The target is a DUF86 domain-containing protein from Actinomycetota.

Target sequence: MRADTQLLDDVLAASAAIESHLTRGTLADGLVFDAVRVRLSEIGEAVKDIDPTLLANEPDIPWIDVARMRDHLAHRYFDTDHAIVSATVEYDLPPLIAAVQRLKTSGQN

Starting nanobody, numbered sequentially along the chain: QVQLVESGGGLVQAGGSLRLSCAASGSISSIRVMGWYRQAPGKQRELVAAIFINDSTYYADSVKGRFTISRGNAKNTVYLQMNSLSVEDTAVYYCAAAPPSLFGIALLEEDFGYWGQGTQVTVSS

Structure prediction before any mutation:
């Protein structure tokens, strides 16, 4: 099992990759869309392995829903994927990034 | 609390058009997505169209190209423009709204916490 610091870094790296993908194109481009979906799923998988007591320091983030991101994006909701991905990137990802950065800072002390 | 009030339903001939409106009031900053469900007699309620706060849209396959969901200038009103109506579109149409839910909205009926009373749309042949 990876150390929590590395898992938090994996979340930030996947988030930065999403931003990079979106500088190259938009979610209307199928390749960009698929790449962003993969990165969101990677965030969910990393969060699954982080110690829940650490995550409890940021209680406003629904960590259970984040951890289930792959299931939320893949399961029988294909017709809604673009709208959900777009809203998630625009509105959900920034608070998550900020929370992860705070968790890393408090862990360094 | 959020209150949703629908209007614009009625009787229309096949091939005709109708525009539904949904006005939200109350704690509207807590709404992440608004949409329209419909329920025909003897059928399960189905999501027809939805619009997210960033104006991304969803349409059921049965209405793509015929229905358009849009948001008014004040962002608290949502419209459903229904064109090329057929008898199969006859249903009670419900406006619905979902609260903010980070990473959790999959547009399932249970994700929608606020509902209007419904407005009848009847398409005659």
């Amino acid at each position: 099992m990876r150390a929590d610091t590395q898992l938090l870094d994996d979340v930030l790296a996947a988030s930065a990759a999403i931003e990079s993908h979106l500088t190259r194109g938009t979610l209307a481009d199928g390749l960009v869309f698929d790449a962003v979906r993969v990165r969101l799923s990677e965030i969910g998988e990393a969060v699954k392995d982080i110690d829940p007591t650490l995550l409890a320091n940021e209680p406003d983030i629904p960590w259970i829903d984040v951890a289930r991101m792959r299931d939320h994006l893949a399961h029988r909701y294909f017709d809604t994927d673009h709208a959900i991905v777009s809203a998630t990137v625009e509105y959900d990802l920034p608070p998550l990034i900020a929370a992860v950065q705070r968790l890393k800072t408090s862990g360094q002390n | 609390q959020v209150q949703l009030v629908e209007s614009g339903g009625g009787l229309v001939q096949a091939g005709g058009s109708l525009r539904l409106s949904c006005a939200a009031s109350g704690s509207i900053s807590s709404i992440r997505v608004m949409g329209w469900y419909r329920q025909a007699p003897g059928k399960q309620r189905e999501l027809v169209a939805a619009i997210f706060i960033n104006d991304s849209t969803y349409y059921a396959d049965s209405v793509k190209g015929r229905f358009t969901i849009s948001r008014g200038n004040a962002k608290n009103t949502v419209y459903l423009q229904m064109n090329s109506l057929s008898v199969e579109d006859t249903a009670v149409y419900y406006c619905a709204a979902a609260p903010p839910s980070l990473f959790g909205i999959a547009l399932l009926e249970e994700d929608f916490g606020y509902w209007g009373q419904g407005t009848q749309v009847t398409v005659s042949s």

All structures and mutation effects described here are computed predictions, not experimental measurements.

What happens when the binder receives I28T/L102P/L108E?

Prediction: The effect is neutral, and the starting design remains the parent sequence, on which the next step builds. Binder L102 rests against target P62 and D92, whereas proline only grazes them. Binder position 108 meets target Y77 as either leucine or glutamate, and position 28 makes no consistent contact.

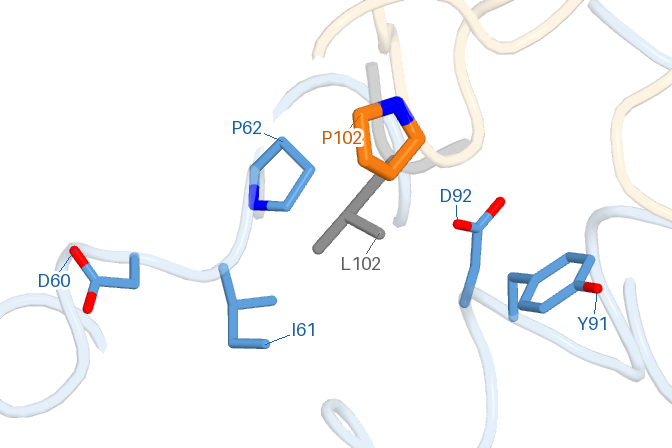
L102P near target P62 and D92, with the old side chain gray, the new one orange and target residues blue. These views use one predicted model apiece and draw its polar contacts as dashes; some don't hold up in repeat predictions, and the text doesn't count them.

How does the binder fare with Y58I/F103V/G104E?

Prediction: The modelled interface deteriorates. In the parent sequence, F103 nestles among target V66, M69, L96 and their helical neighbors, while binder Y58 lies against target D79 and T80. Removing both rings may cost packing, and the glutamate may repel target D65, but the variant cannot be placed reliably enough to tell.

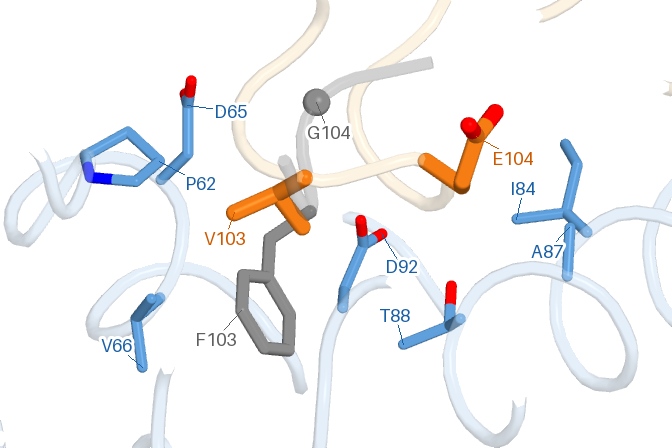
F103V/G104E with target D65, V66, T88 and D92.

What does N54L/S56G/L102V do?

Prediction: The effect is negative. Binder N54 hydrogen-bonds to target S86 and E90, which a leucine side chain cannot do, and glycine removes the side chain that meets target A83. Either could matter, as could valine, since the variant's position on the target is uncertain.

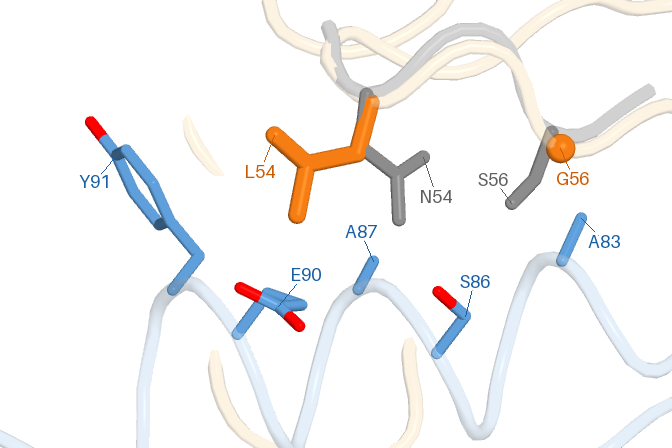
N54L/S56G with target A83, S86, E90 and Y91.

What follows from S101N/I105L, both in the binder's CDR3 loop?

Prediction: This step is a predicted gain, and both mutations enter the parent sequence. Serine only brushes target D65, while the longer asparagine hydrogen-bonds to it and leans on target P62. Binder L105 gains a backbone hydrogen bond with target R76, and binder L102 moves toward target A87 and T88. The benefit may come from the loop settling differently.

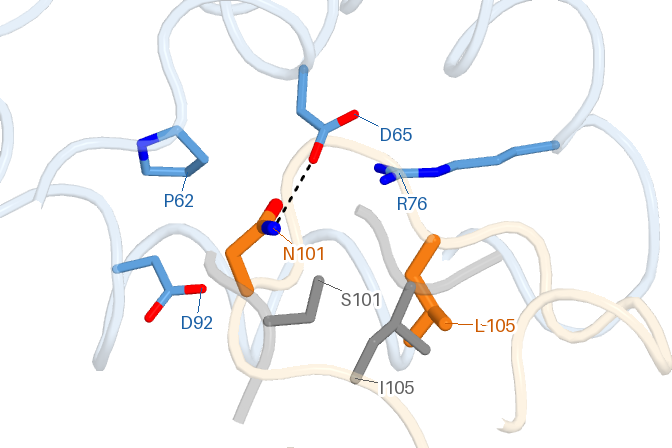
S101N/I105L with target P62, D65, R76 and D92.

How does the same loop respond to P100H/L102T?

Prediction: The pair is predicted to be harmful. Binder L102 lies against target A87, T88 and D92, with backbone hydrogen bonds to target R76 and D92. Threonine trades these for contact with target P62, and the histidine finds no lasting partner. Binder L105 also loses its bond to target R76, suggesting a wider disturbance.

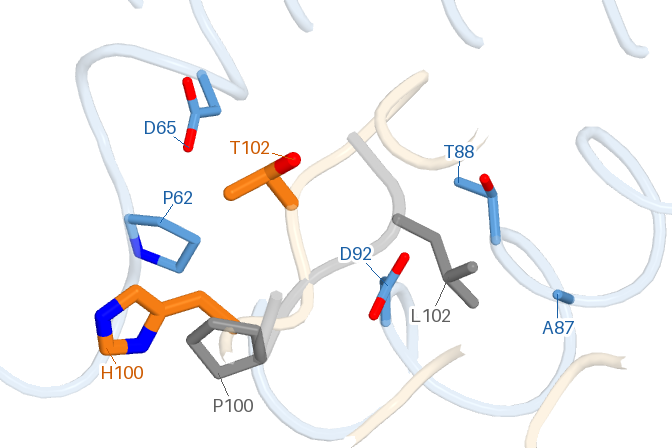
P100H/L102T with target P62, A87, T88 and D92.

What would you expect from F52Y/P100D?

Prediction: There is a large predicted loss. Binder F52 covers a nonpolar patch of target A83, I84 and A87, where an added hydroxyl may be hard to accommodate. Aspartate could also repel target D92 or loosen the loop. With no dependable model of this complex, both explanations remain guesses.

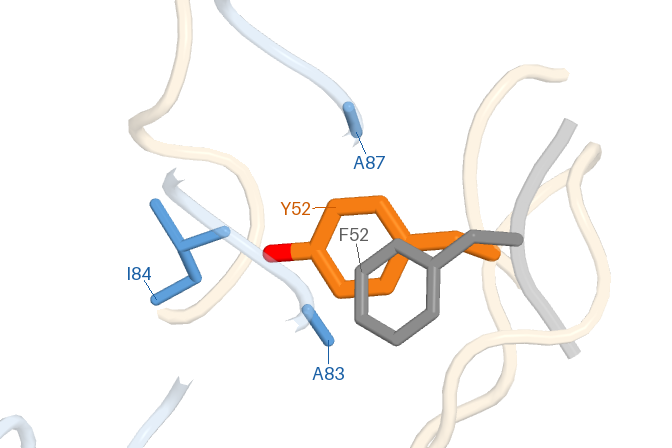
F52Y with target A83, I84 and A87.

Where does N101D/F103I lead?

Prediction: The modelled interface deteriorates. Binder N101 hydrogen-bonds to target D65, so aspartate would bring like charges together. Isoleucine keeps binder position 103 hydrophobic but may fill the space by target V66, M69 and L96 less well than a ring. The new contacts cannot be assigned with confidence.

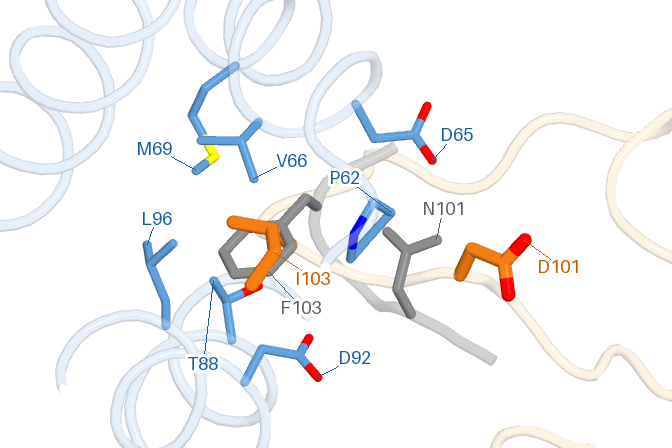
N101D/F103I with target D65, V66, M69 and L96.

What is the effect of R32Y/L102G/A106S?

Prediction: It is positive, and all three mutations are carried forward. Binder R32 forms a salt bridge with target D92, whereas tyrosine lies against target A87 and D92, hydrogen-bonding to D92 and the A87 backbone. Binder S106 gains contact with target R76. Glycine gives up leucine's packing but may let the loop adjust, as binder F103 now reaches target L93. No single mutation can take the credit.

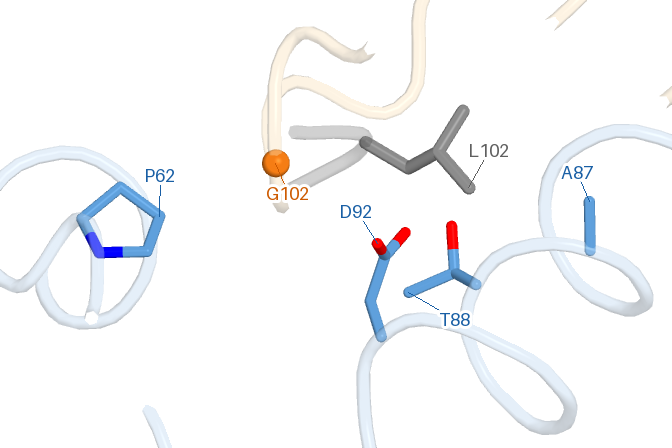
L102G with target P62, A87, T88 and D92.

What happens with G102Y/F103E?

Prediction: The effect is strongly negative. Glutamate would put a charge where binder F103 sits among target V66, M69, L93 and L96, and burying a charge is usually costly. Tyrosine may also crowd the loop, although no trustworthy arrangement emerges to check either idea.

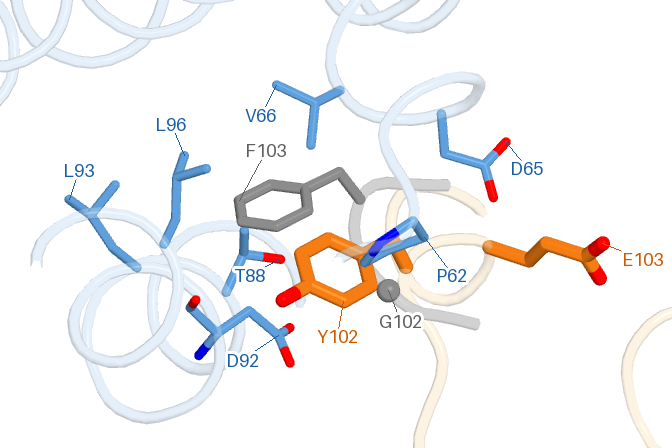
G102Y/F103E, laid onto the parent's pose, with target V66, L93 and L96.

How does N101S/S106T turn out?

Prediction: This step is a predicted loss. Binder S106 rests on target R76, whereas threonine merely skims target I84, and the backbone bond between binder G104 and target R76 disappears. The branched side chain may alter the loop's shape, though serine, in light contact like the asparagine it replaces, could contribute.

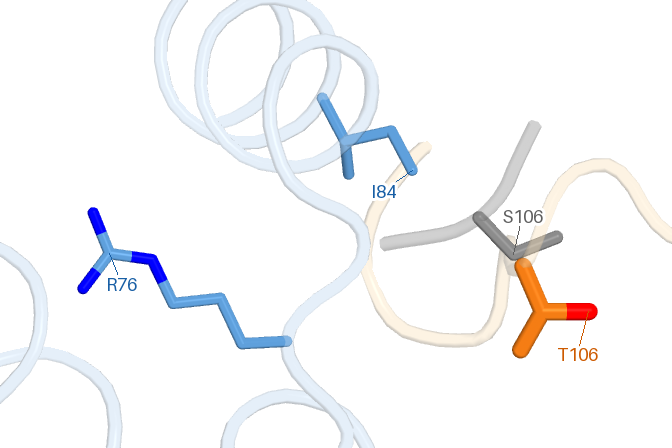
S106T with target R76 and I84.

What comes of P100L/G102L?

Prediction: The modelled interface deteriorates sharply. The restored binder L102 meets target A87 and D92, while binder Y32 loses its packing against A87, so the two side chains may compete for space. Binder position 100 has no regular partner before or after, but could affect the loop indirectly.

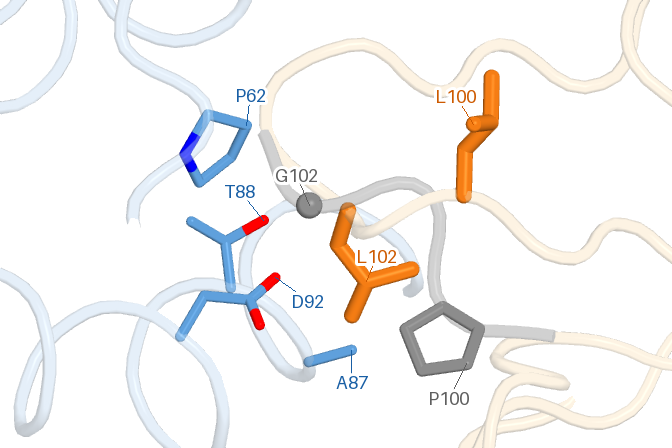
P100L/G102L with target P62, A87, T88 and D92.

How does the design respond to Y32L/L105Y?

Prediction: These mutations are predicted to be very harmful. Leucine lacks the hydroxyl with which binder Y32 can bond to target A87 and D92. In this parent's model, binder L105 is tucked among target M69, H72, L73, V85 and T88, where tyrosine may not fit. The variant's own placement is unresolved.

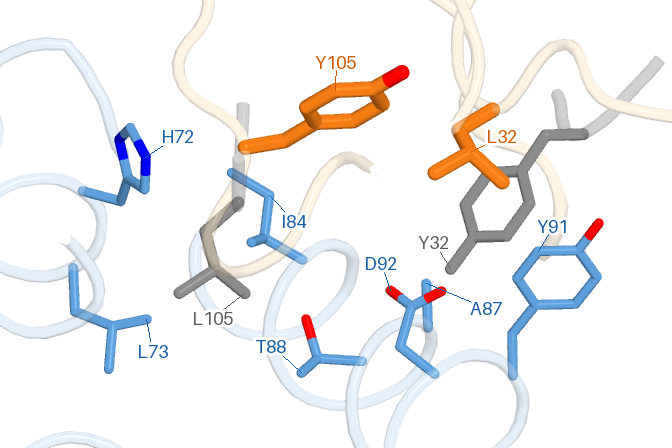
Y32L/L105Y with target H72, L73, A87 and D92.

What about Y32K/G102L?

Prediction: The effect is negative. Lysine forms a salt bridge with target D92 but lacks tyrosine's contacts with target A87. Binder L102 lies against that part of the helix, and the binder shifts. Charge pairing and leucine packing together apparently do not replace what the tyrosine and glycine provide.

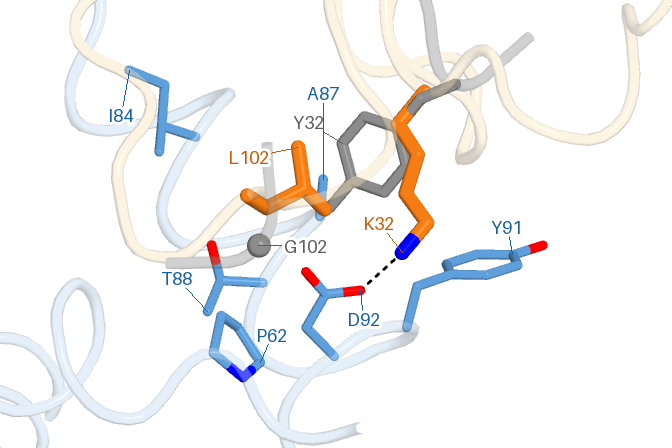
Y32K/G102L with target A87, T88 and D92.

What does T57M/F103H bring?

Prediction: It brings a large predicted loss. Histidine hydrogen-bonds to target D65 but abandons phenylalanine's contacts with target V66, M69, L93 and L96, and the binder changes position. Binder residue 57 stays peripheral, so lost hydrophobic packing is the likelier cause.

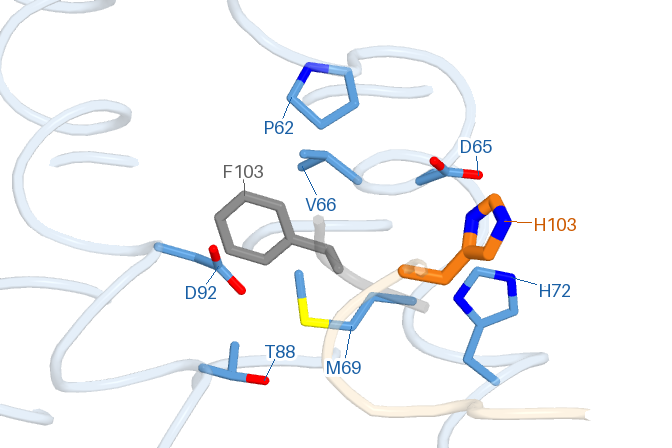
F103H with target D65, V66 and M69.

What results from P100K/L108E?

Prediction: The modelled interface improves, and both mutations join the parent sequence. Their contacts do not explain why: binder K100 has no stable partner, and binder position 108 exchanges a glancing contact with target R76 for one with H75. Elsewhere, binder Y58 returns from target D81 to D79 and T80.

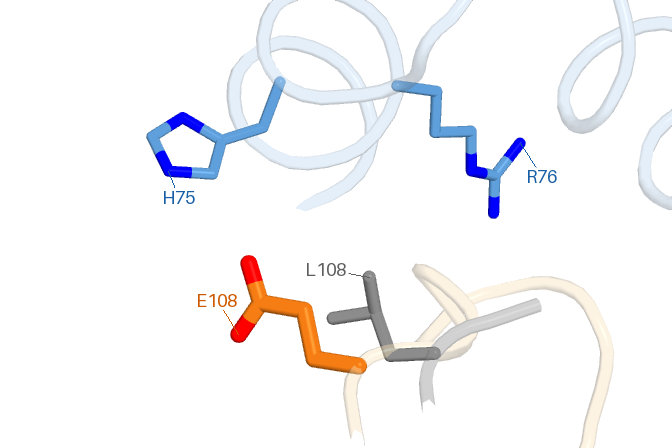
L108E with target H75 and R76.

How does the binder fare with N54E/Y58F/F103W?

Prediction: The combination is predicted to be harmful. Glutamate loses asparagine's hydrogen bonds to target S86 and E90 and puts a negative charge beside E90, a plausible cause. Binder F58 keeps tyrosine's contacts, and binder W103 extends to target L40 and L93, but their separate effects are unknown.

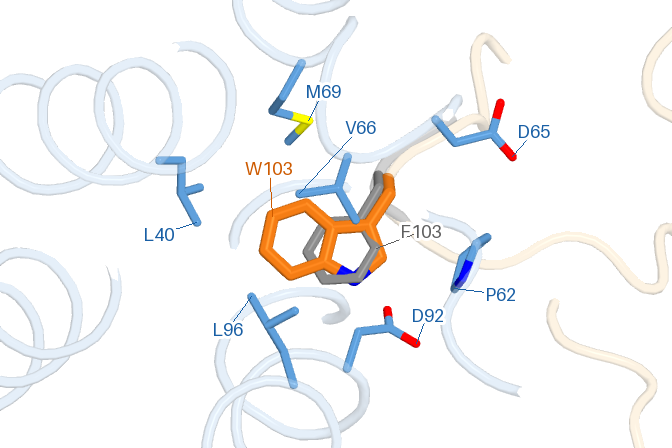
F103W with target L40, V66, M69 and L96.

What would you expect from G104M/L105E?

Prediction: The effect is negative. Methionine gains packing against target M69, H72, L73 and T88, but binder position 105 loses its backbone bond to target R76, and binder Y32 lets go of target D92. These losses seem to outweigh the additions, which include a salt bridge from binder K100 to target D92.

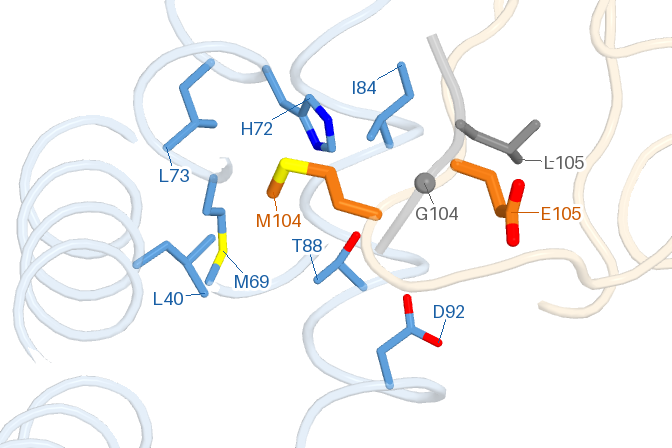
G104M/L105E, with the old binder laid onto the new pose, near target M69, H72, L73 and D92.

The best design overall carries R32Y/P100K/S101N/L102G/I105L/A106S/L108E. It shows a large predicted gain over the start, and its interface is modelled with moderate confidence.

Final sequence: QVQLVESGGGLVQAGGSLRLSCAASGSISSIYVMGWYRQAPGKQRELVAAIFINDSTYYADSVKGRFTISRGNAKNTVYLQMNSLSVEDTAVYYCAAAPKNGFGLSLEEEDFGYWGQGTQVTVSS

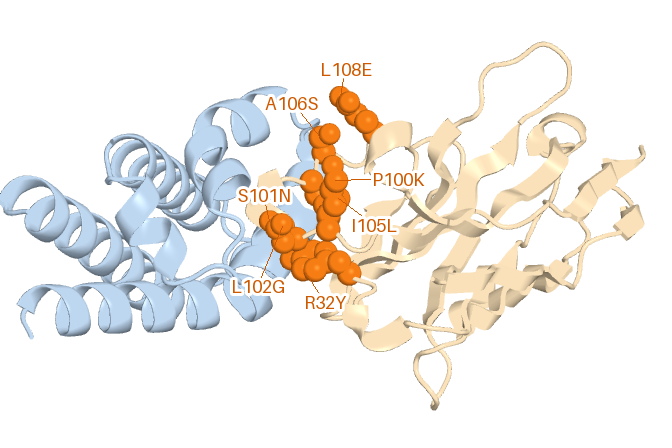
The final complex, with the target pale blue, the binder pale orange and side chains that differ from the start as orange spheres.

What, then, does this target want from a binder? Because the mutations come in groups, the preference at each position is an inference. The predictions favor a hydrophobic aromatic anchor at binder F103, set among target V66, M69 and L96, and another at binder F52, over target A83, I84 and A87. Around them, they favor neutral hydrogen-bonding side chains facing acidic groups: binder Y32 for target D92, binder N54 for target E90 and neighboring S86, and binder N101 for target D65. Alongside Y32, they favor glycine at binder position 102, in a loop where G102 and L105 make backbone bonds to target R76.

The predictions disfavor combinations that put smaller or polar residues at binder position 103, bulk at 102 once Y32 is present, or acidic side chains at 54, 101 and 103 through 105. Above all, they favor keeping the hydrophobic anchors and their surrounding hydrogen bonds together over adding contacts at the expense of either.